# Mutating an antibody Fv against a pRiA4b Orf3-like protein

The target was the plasmid pRiA4b Orf3-like domain-containing protein from Alphaproteobacteria.

Target sequence: MTADALVILRIELLHTEPLVWRRVAVRGTTSLAALHKIIQAAMGWLDYHLWEFEVEGATYGLPDPDGMDWGRTIKRASTIKLQKLLDAGVETFGYVYDMGDNWEHQIIIERVEAAQPDQPYPQFLGGERRCPPEDCGGVPGYYDFLDDIAEPDKGRGSKKKKEALDWYGGPYDPDDIDEEQIRITLKRIANASRMKKAVNP

Starting heavy chain (HC) and light chain (LC), each numbered sequentially: VH: QVQLVQSGAEVKKPGASVKVSCKAFGYTFLRYVLHWVRQAPGQGLEWVGWINPKDGNTNYAQKFQGRVTMTRDTSISTAYMELSRLRSDDTAVYYCARHNHGQNALDIWGQGTMVTVSS VL: DIQMTQSPSSVSASVGDRVTIACRASESISKNLNWYQQRPGKAPQLLIYAASSLQSGVPSRFSGSGSGTDFTLTINSLQPEDFATYYCQQFELGYATFGGGTKLEIK

This is the structural model for those sequences.
């Protein structure tokens, strides 16, 4: 593998139908801590919860500074880069966001290419279905929320619809991923990465 | 009836710590991230950080890293901000504010807690 | 980090005037820009979210516009209760940034 690999990742939110998924292009020099930020941006989440990666039985995330990880070893996600996973022949790995709602993802390394030196990364390559709202109660809560907002504006279910939309704080369209915002946020991540490289060549 | 109610004013000496509370009323505490924002006399608003009451996850502005600790007690719907090693330039009104995720805005603010740091 | 710049830093106006306040982001933030009003001695209150959406209970004389890097808050027919300081604000992933504020004073 070249030191300047471009990695095409497919990110699938498990247990969703229709499937909630994203595809991104990232450099092999991307740490798992940076990949977390990229996934948050691509999904449209706010990065307000704990998260972990599972790679070949090892857990990477943010270790509790007090050592209260309940007998689990959590390695620091900033210390490992995608290139190390590529070198080990990893094809898929796991990511969980929000330990209470348990948003499980499968991350698929679809292909590896040579990175273009002048191209900004990460880049958004596509996706479908809006991510579930923050704190909606995991997969069961997500489907309850979808059912509630699909109710007619009048009649028996209209109270549930109003309550769901009031909680969310606005309209929710399950088919609109807000691609413009995804691209803006990923561009900001790419710019921060470029400036970091310029200072620490 | 949705509101955030903060603890009363504090006067502290340099080097001490202060802990400000913010109690939530009229909404489900665990479903909203809370931010802390401060305002020195005659100055603008300065973001301190946030806590997610659901799991206790936090994020702090770099300026406060190592001096601020945010916690919560979910049984009484209360968030806390503790600032240590106080200096005179920590004199400010400290606000808690609720993050409405759909609006992506701070829709409910506490009344503020004046913290005065003086010799 | 995104920097938020407000102008002017203060403005004097009379009741009935139209006032426009500007906010500029150092990088594009799309429409993710909020406006807050802070009356003297009071906590800030959400006025506008998503650049142009009025918070519930906010009078229609307030309006917001813009996208990308350039945003404006407009008050049509200024009222006595509008003499306050106004802040723009945005969320970057995991962080928040406020503008420096614009103080609106009675002439």

Every structure and outcome here came from computational prediction, and none was confirmed by experiment.

## 1. HC R31->F

HC R31->F, in CDR-H1, ranked lower than the start, which remained the working design. Arginine had rested against target W167, whereas phenylalanine only grazed it and target D135. HC Y32 also lost its hold on W167, although HC H101 gained contacts with target W167 and Y168. A long, flexible side chain may fit against this tryptophan better than a rigid ring.

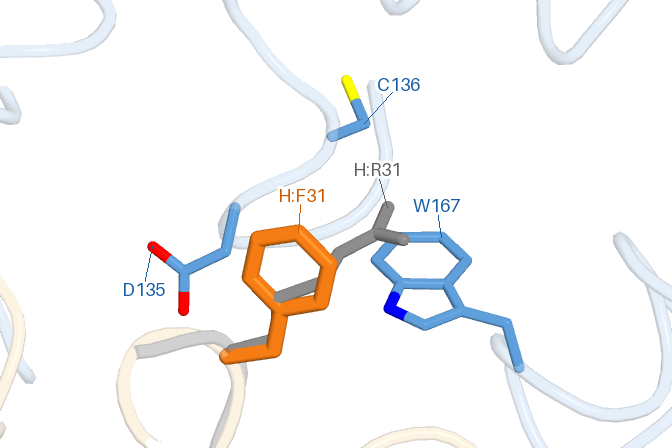
HC R31->F beside target D135, C136 and W167, with the old side chain in gray, the new one in orange and target residues in blue. Only one of the repeated predictions is pictured each time, with dashes for its possible hydrogen bonds; only those that persist from model to model count as bonds in the text.

## 2. LC G94->I

In CDR-L3, LC G94->I underperformed badly in silico. Glycine had made light contact with target L46, but with isoleucine the antibody could not be placed reliably. A side chain that branches so close to the backbone may have prevented the loop from taking its shape.

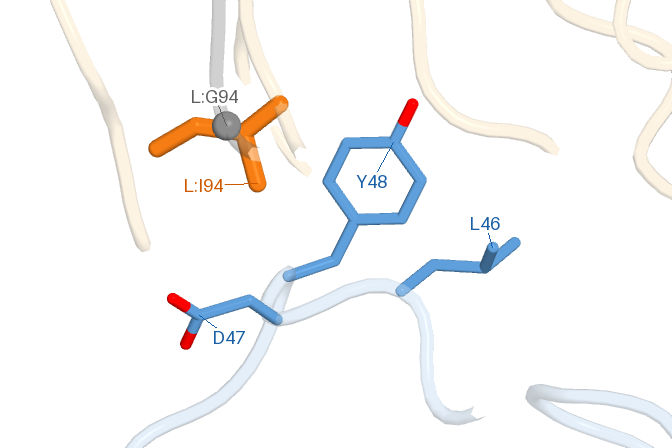
LC G94->I near target L46, D47 and Y48.

## 3. HC D55->N

The CDR-H2 mutation HC D55->N ranked far below the working design. Aspartate had hydrogen-bonded to target H49, and the variant gave no trustworthy complex to compare. Asparagine is almost the same size but neutral, which suggests that the negative charge mattered beside this histidine.

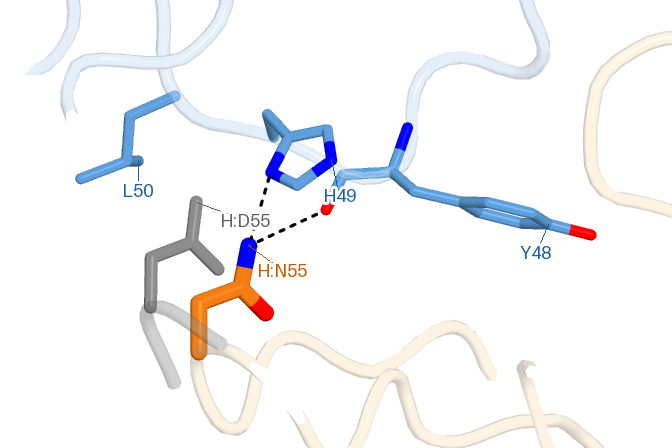
HC D55->N with target Y48, H49 and L50.

## 4. LC G94->Y

LC G94->Y ranked lower. Tyrosine lay against target L46 and D47, making more contact than glycine had, while HC N57 lost touch with target H49. Since the smaller isoleucine did more harm here, bulk alone seems an incomplete explanation. The loop may rely on glycine's backbone freedom.

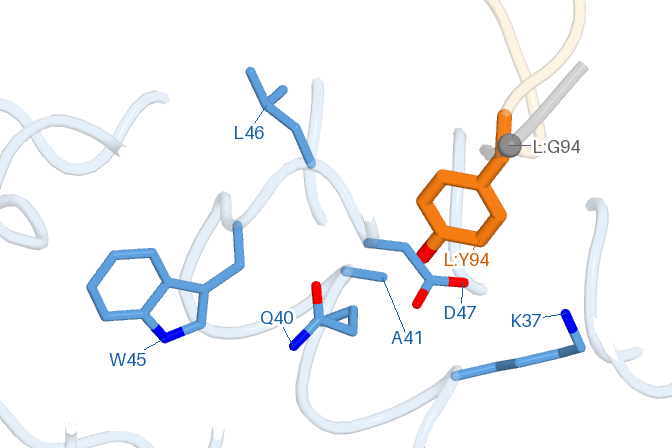
LC G94->Y among target K37, Q40, A41, W45, L46 and D47.

## 5. HC W50->M and HC D55->K

Pairing HC W50->M with HC D55->K in CDR-H2 sent the design far down the ranking. Tryptophan had pressed against target D47 and Y48, and aspartate had bonded to target H49. The new arrangement was too uncertain to read. Losing a broad aromatic surface, reversing a charge, or both could have been responsible.

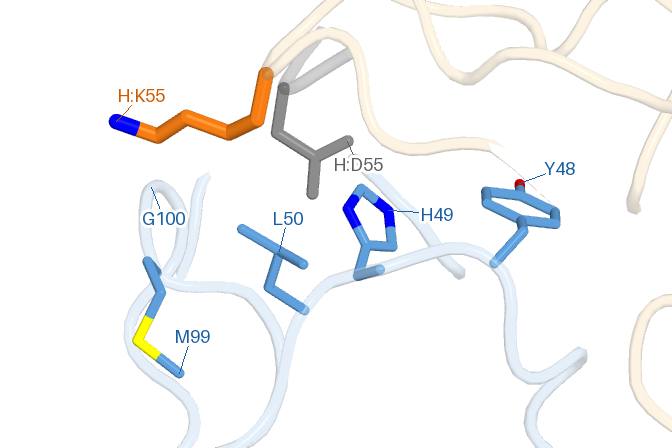
HC D55->K near target Y48, H49, L50, M99 and G100.

## 6. HC G102->K

With HC G102->K in CDR-H3, the antibody underperformed by a wide margin in silico. Glycine had formed a backbone-to-backbone hydrogen bond with target Y168, and no dependable binding arrangement emerged for lysine. Such a bond draws the main chains close, probably leaving little room for a long side chain.

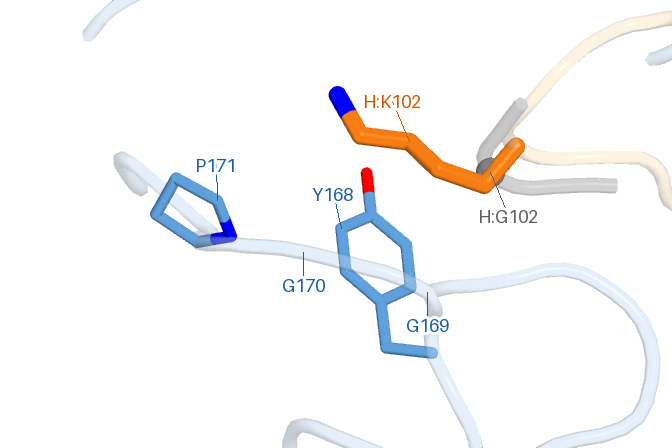
HC G102->K alongside target Y168, G169, G170 and P171.

## 7. HC H99->Y

HC H99->Y, also in CDR-H3, ranked about level, so the start was still the working design. Histidine had both touched and hydrogen-bonded to target Y48. Tyrosine kept the contact, lost the bond and reached target L46. Elsewhere, HC K54 met target G100 and HC H101 met target Y168. The added packing may have offset the missing bond.

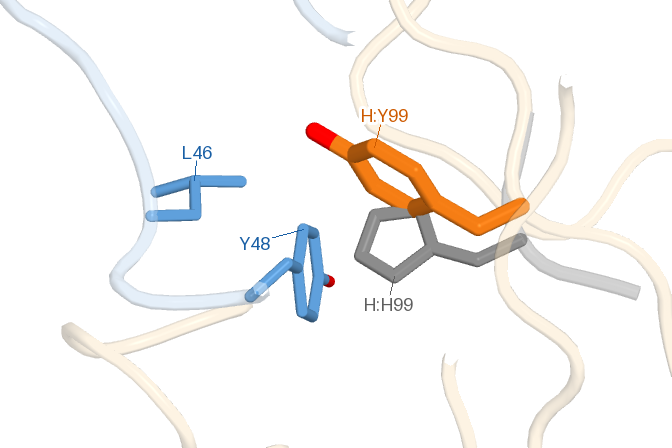
HC H99->Y with target L46 and Y48.

## 8. HC D55->E

HC D55->E outperformed the start in silico and became the working design. Glutamate preserved the hydrogen bond to target H49, settled against H49 and L50, and bonded to the target backbone at L50 and M99. Its extra methylene apparently carried the carboxylate within reach of backbone amides that aspartate had missed. The gain came despite the nearby negative charge of target D98 and the loss of contact between HC N57 and target H49.

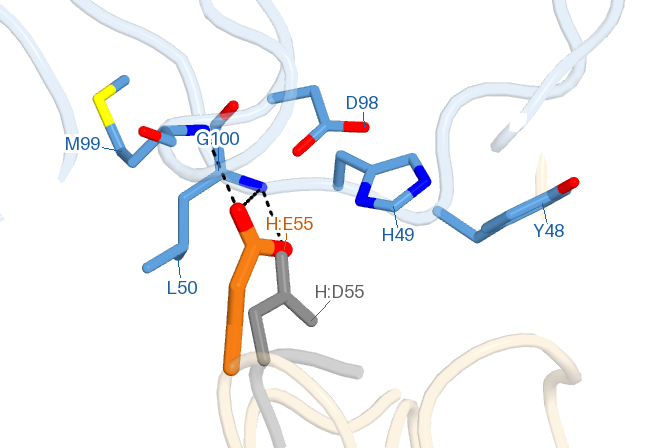
HC D55->E among target H49, L50, D98 and M99.

## 9. HC E55->D and LC Y49->L

Combining the reversion HC E55->D with the framework mutation LC Y49->L ranked far lower than the new working design. Aspartate retained only its bond to target H49, and leucine lost tyrosine's faint contact with target G169. LC S28 also left target I184, while LC L93 reached target K37. The previous variant suggests that shortening the acid explains some of the drop, but the leucine was never tested alone.

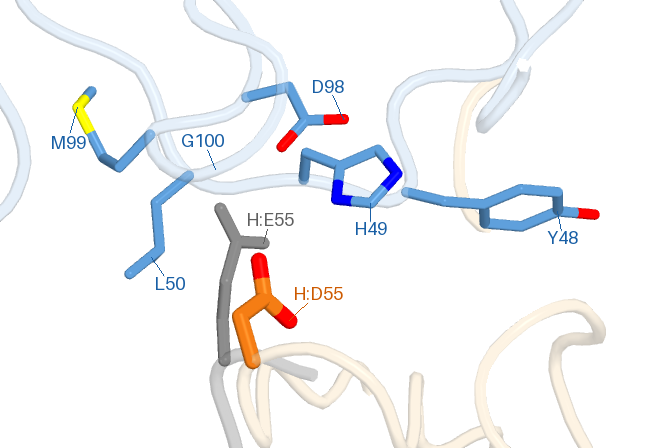
HC E55->D near target H49, L50, D98 and M99.

## 10. HC N100->S and HC H101->G

Shrinking adjacent CDR-H3 residues through HC N100->S and HC H101->G left the ranking essentially unchanged, and the pair was not kept. Serine, like asparagine, only skimmed the target. Histidine had hydrogen-bonded to target Y48 and D135 and leaned on Y48 and E134, whereas glycine merely brushed target Y168. The contacts do not explain why that loss was tolerated.

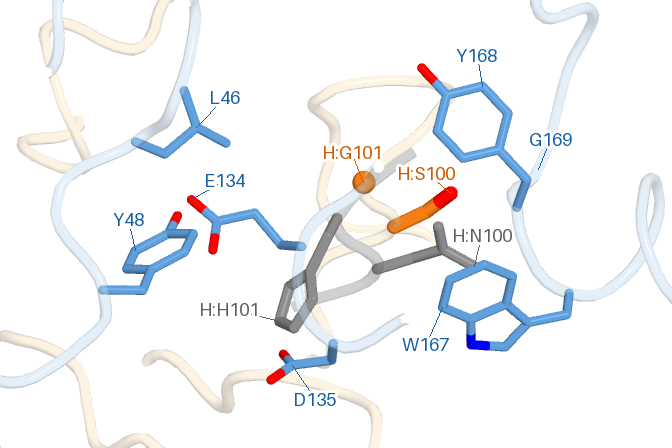
HC N100->S and HC H101->G with target Y48, E134, D135, W167, Y168 and G169.

## 11. HC L30->T

HC L30->T in CDR-H1 roughly tied with the working design and was set aside. Neither leucine nor threonine contacted the target consistently, which probably explains why a smaller, more polar residue made little difference.

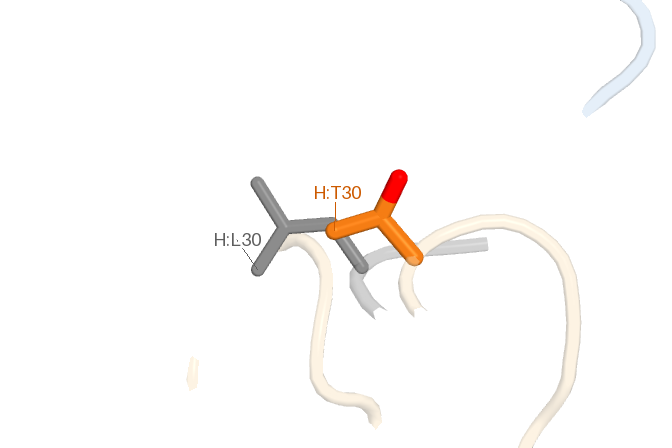
HC L30->T, with no target residue close enough to draw.

## 12. LC E27->D

The ranking held steady with LC E27->D in CDR-L1, so glutamate stayed. It had lain along target R188 and formed a salt bridge with it. The shorter aspartate gave up the packing but kept the bridge, suggesting that length mattered less here than at HC position 55.

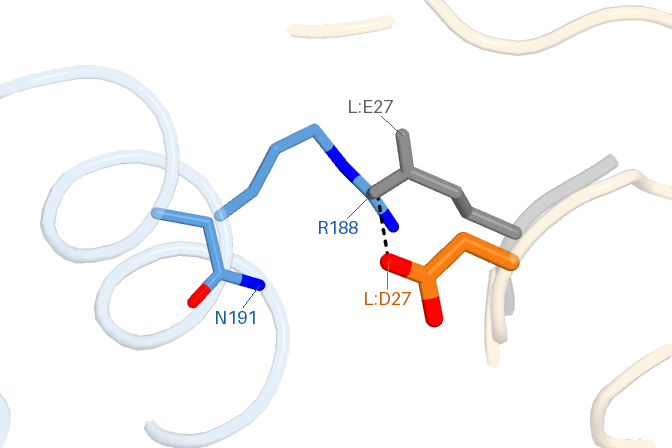
LC E27->D beside target R188 and N191.

## 13. HC R31->K and HC N57->Q

Together, HC R31->K in CDR-H1 and HC N57->Q in CDR-H2 underperformed in silico. Lysine stayed against target W167 but lacked the hydrogen bond that arginine made to the backbone of target D135 in the working design. Glutamine touched target H49 and L50 but lacked asparagine's bond to the backbone of target Y48. Either loss could have mattered, since even conservative swaps alter hydrogen-bond geometry.

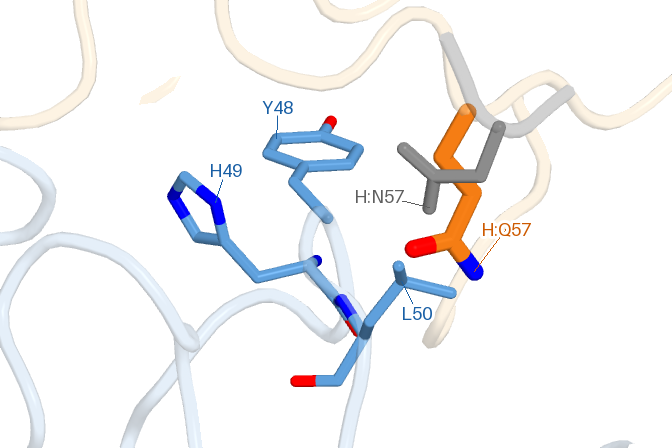
HC N57->Q near target Y48, H49 and L50.

## 14. LC F91->I

LC F91->I in CDR-L3 ranked higher and joined HC E55 in the working design. Phenylalanine had no consistent target contact, and isoleucine only just reached target Y48, so the benefit was probably indirect. HC H35 gained a hydrogen bond to target Y48, and LC E92 touched and bonded to target T185. Meanwhile, LC S28 lost contact with target I184, and LC N32 lost its bond to target Q181. The smaller side chain may have let the surrounding loops settle differently.

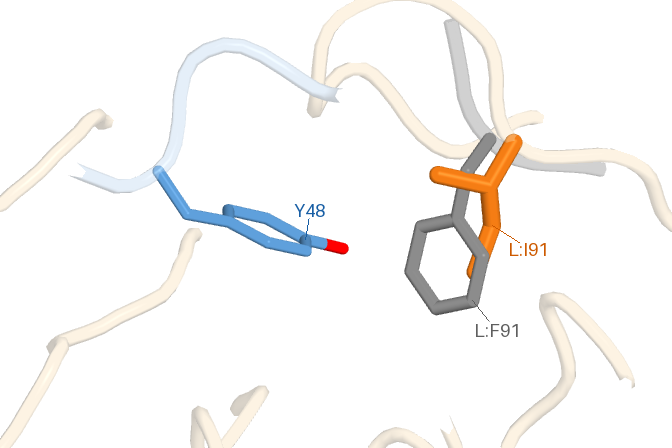
LC F91->I next to target Y48.

## 15. HC Y32->H and LC S30->G

The variant carrying HC Y32->H in CDR-H1 and LC S30->G in CDR-L1 outperformed the working design in silico, and both mutations were kept. Histidine made less contact with target W167 than tyrosine had. Glycine gave up serine's hydrogen bond to target E180 and sat lightly by target Q181 and I184, while the backbone of neighboring LC I29 gained a bond to Q181. Added flexibility may have allowed that bond, but neither mutation can be credited separately.

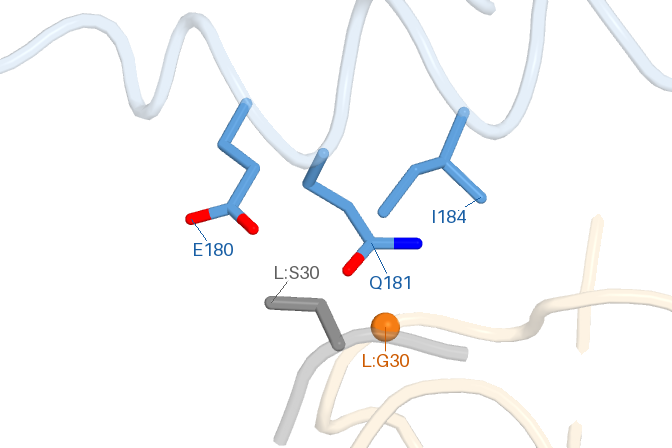
LC S30->G with target E180, Q181 and I184.

## The final design

The best design carried HC Y32->H, HC D55->E, LC S30->G and LC F91->I. It ranked far higher than the start, and its interface was predicted with confidence.

Final sequences: VH: QVQLVQSGAEVKKPGASVKVSCKAFGYTFLRHVLHWVRQAPGQGLEWVGWINPKEGNTNYAQKFQGRVTMTRDTSISTAYMELSRLRSDDTAVYYCARHNHGQNALDIWGQGTMVTVSS VL: DIQMTQSPSSVSASVGDRVTIACRASESIGKNLNWYQQRPGKAPQLLIYAASSLQSGVPSRFSGSGSGTDFTLTINSLQPEDFATYYCQQIELGYATFGGGTKLEIK

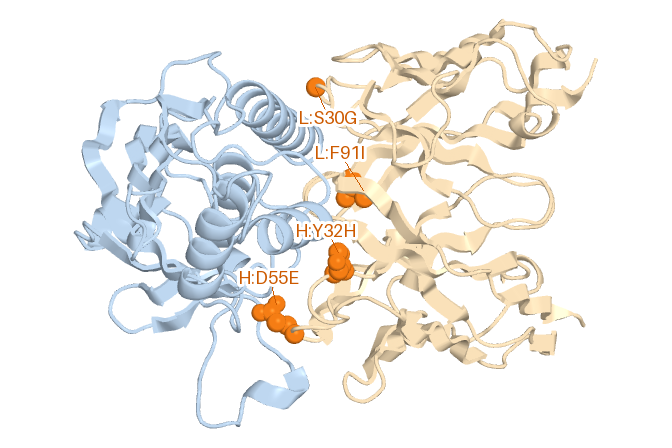
The whole final complex, with the target in pale blue, the binder in pale orange and side chains that differ from the start as orange spheres.

## What this target wants from a binder

The predictions favored a heavy chain that surrounded the target loop at Y48, H49 and L50. HC V33 and HC W50 supplied nonpolar surface, while HC H35, N52, N57 and H99 supplied hydrogen bonds. The positive HC K54 paired with target D98, D101 and D135. Beside it, HC position 55 did best with glutamate, an acid long enough to reach the target backbone.

Around target W167 and Y168, the models preferred arginine at HC position 31 and glycine at HC position 102. On the light chain, they favored glycine at position 94, against target L46, and isoleucine over phenylalanine at position 91. The acidic LC E92 and nonpolar LC L93 engaged the target helix bearing T185, R188 and I189. HC H32 and LC G30 were favored as a pair.

The predictions argued against putting bulky residues at HC G102 or LC G94, removing the negative charge at HC position 55, or placing phenylalanine at HC position 31. They also suggested caution with similar-looking swaps that sacrifice hydrogen bonds to the target backbone.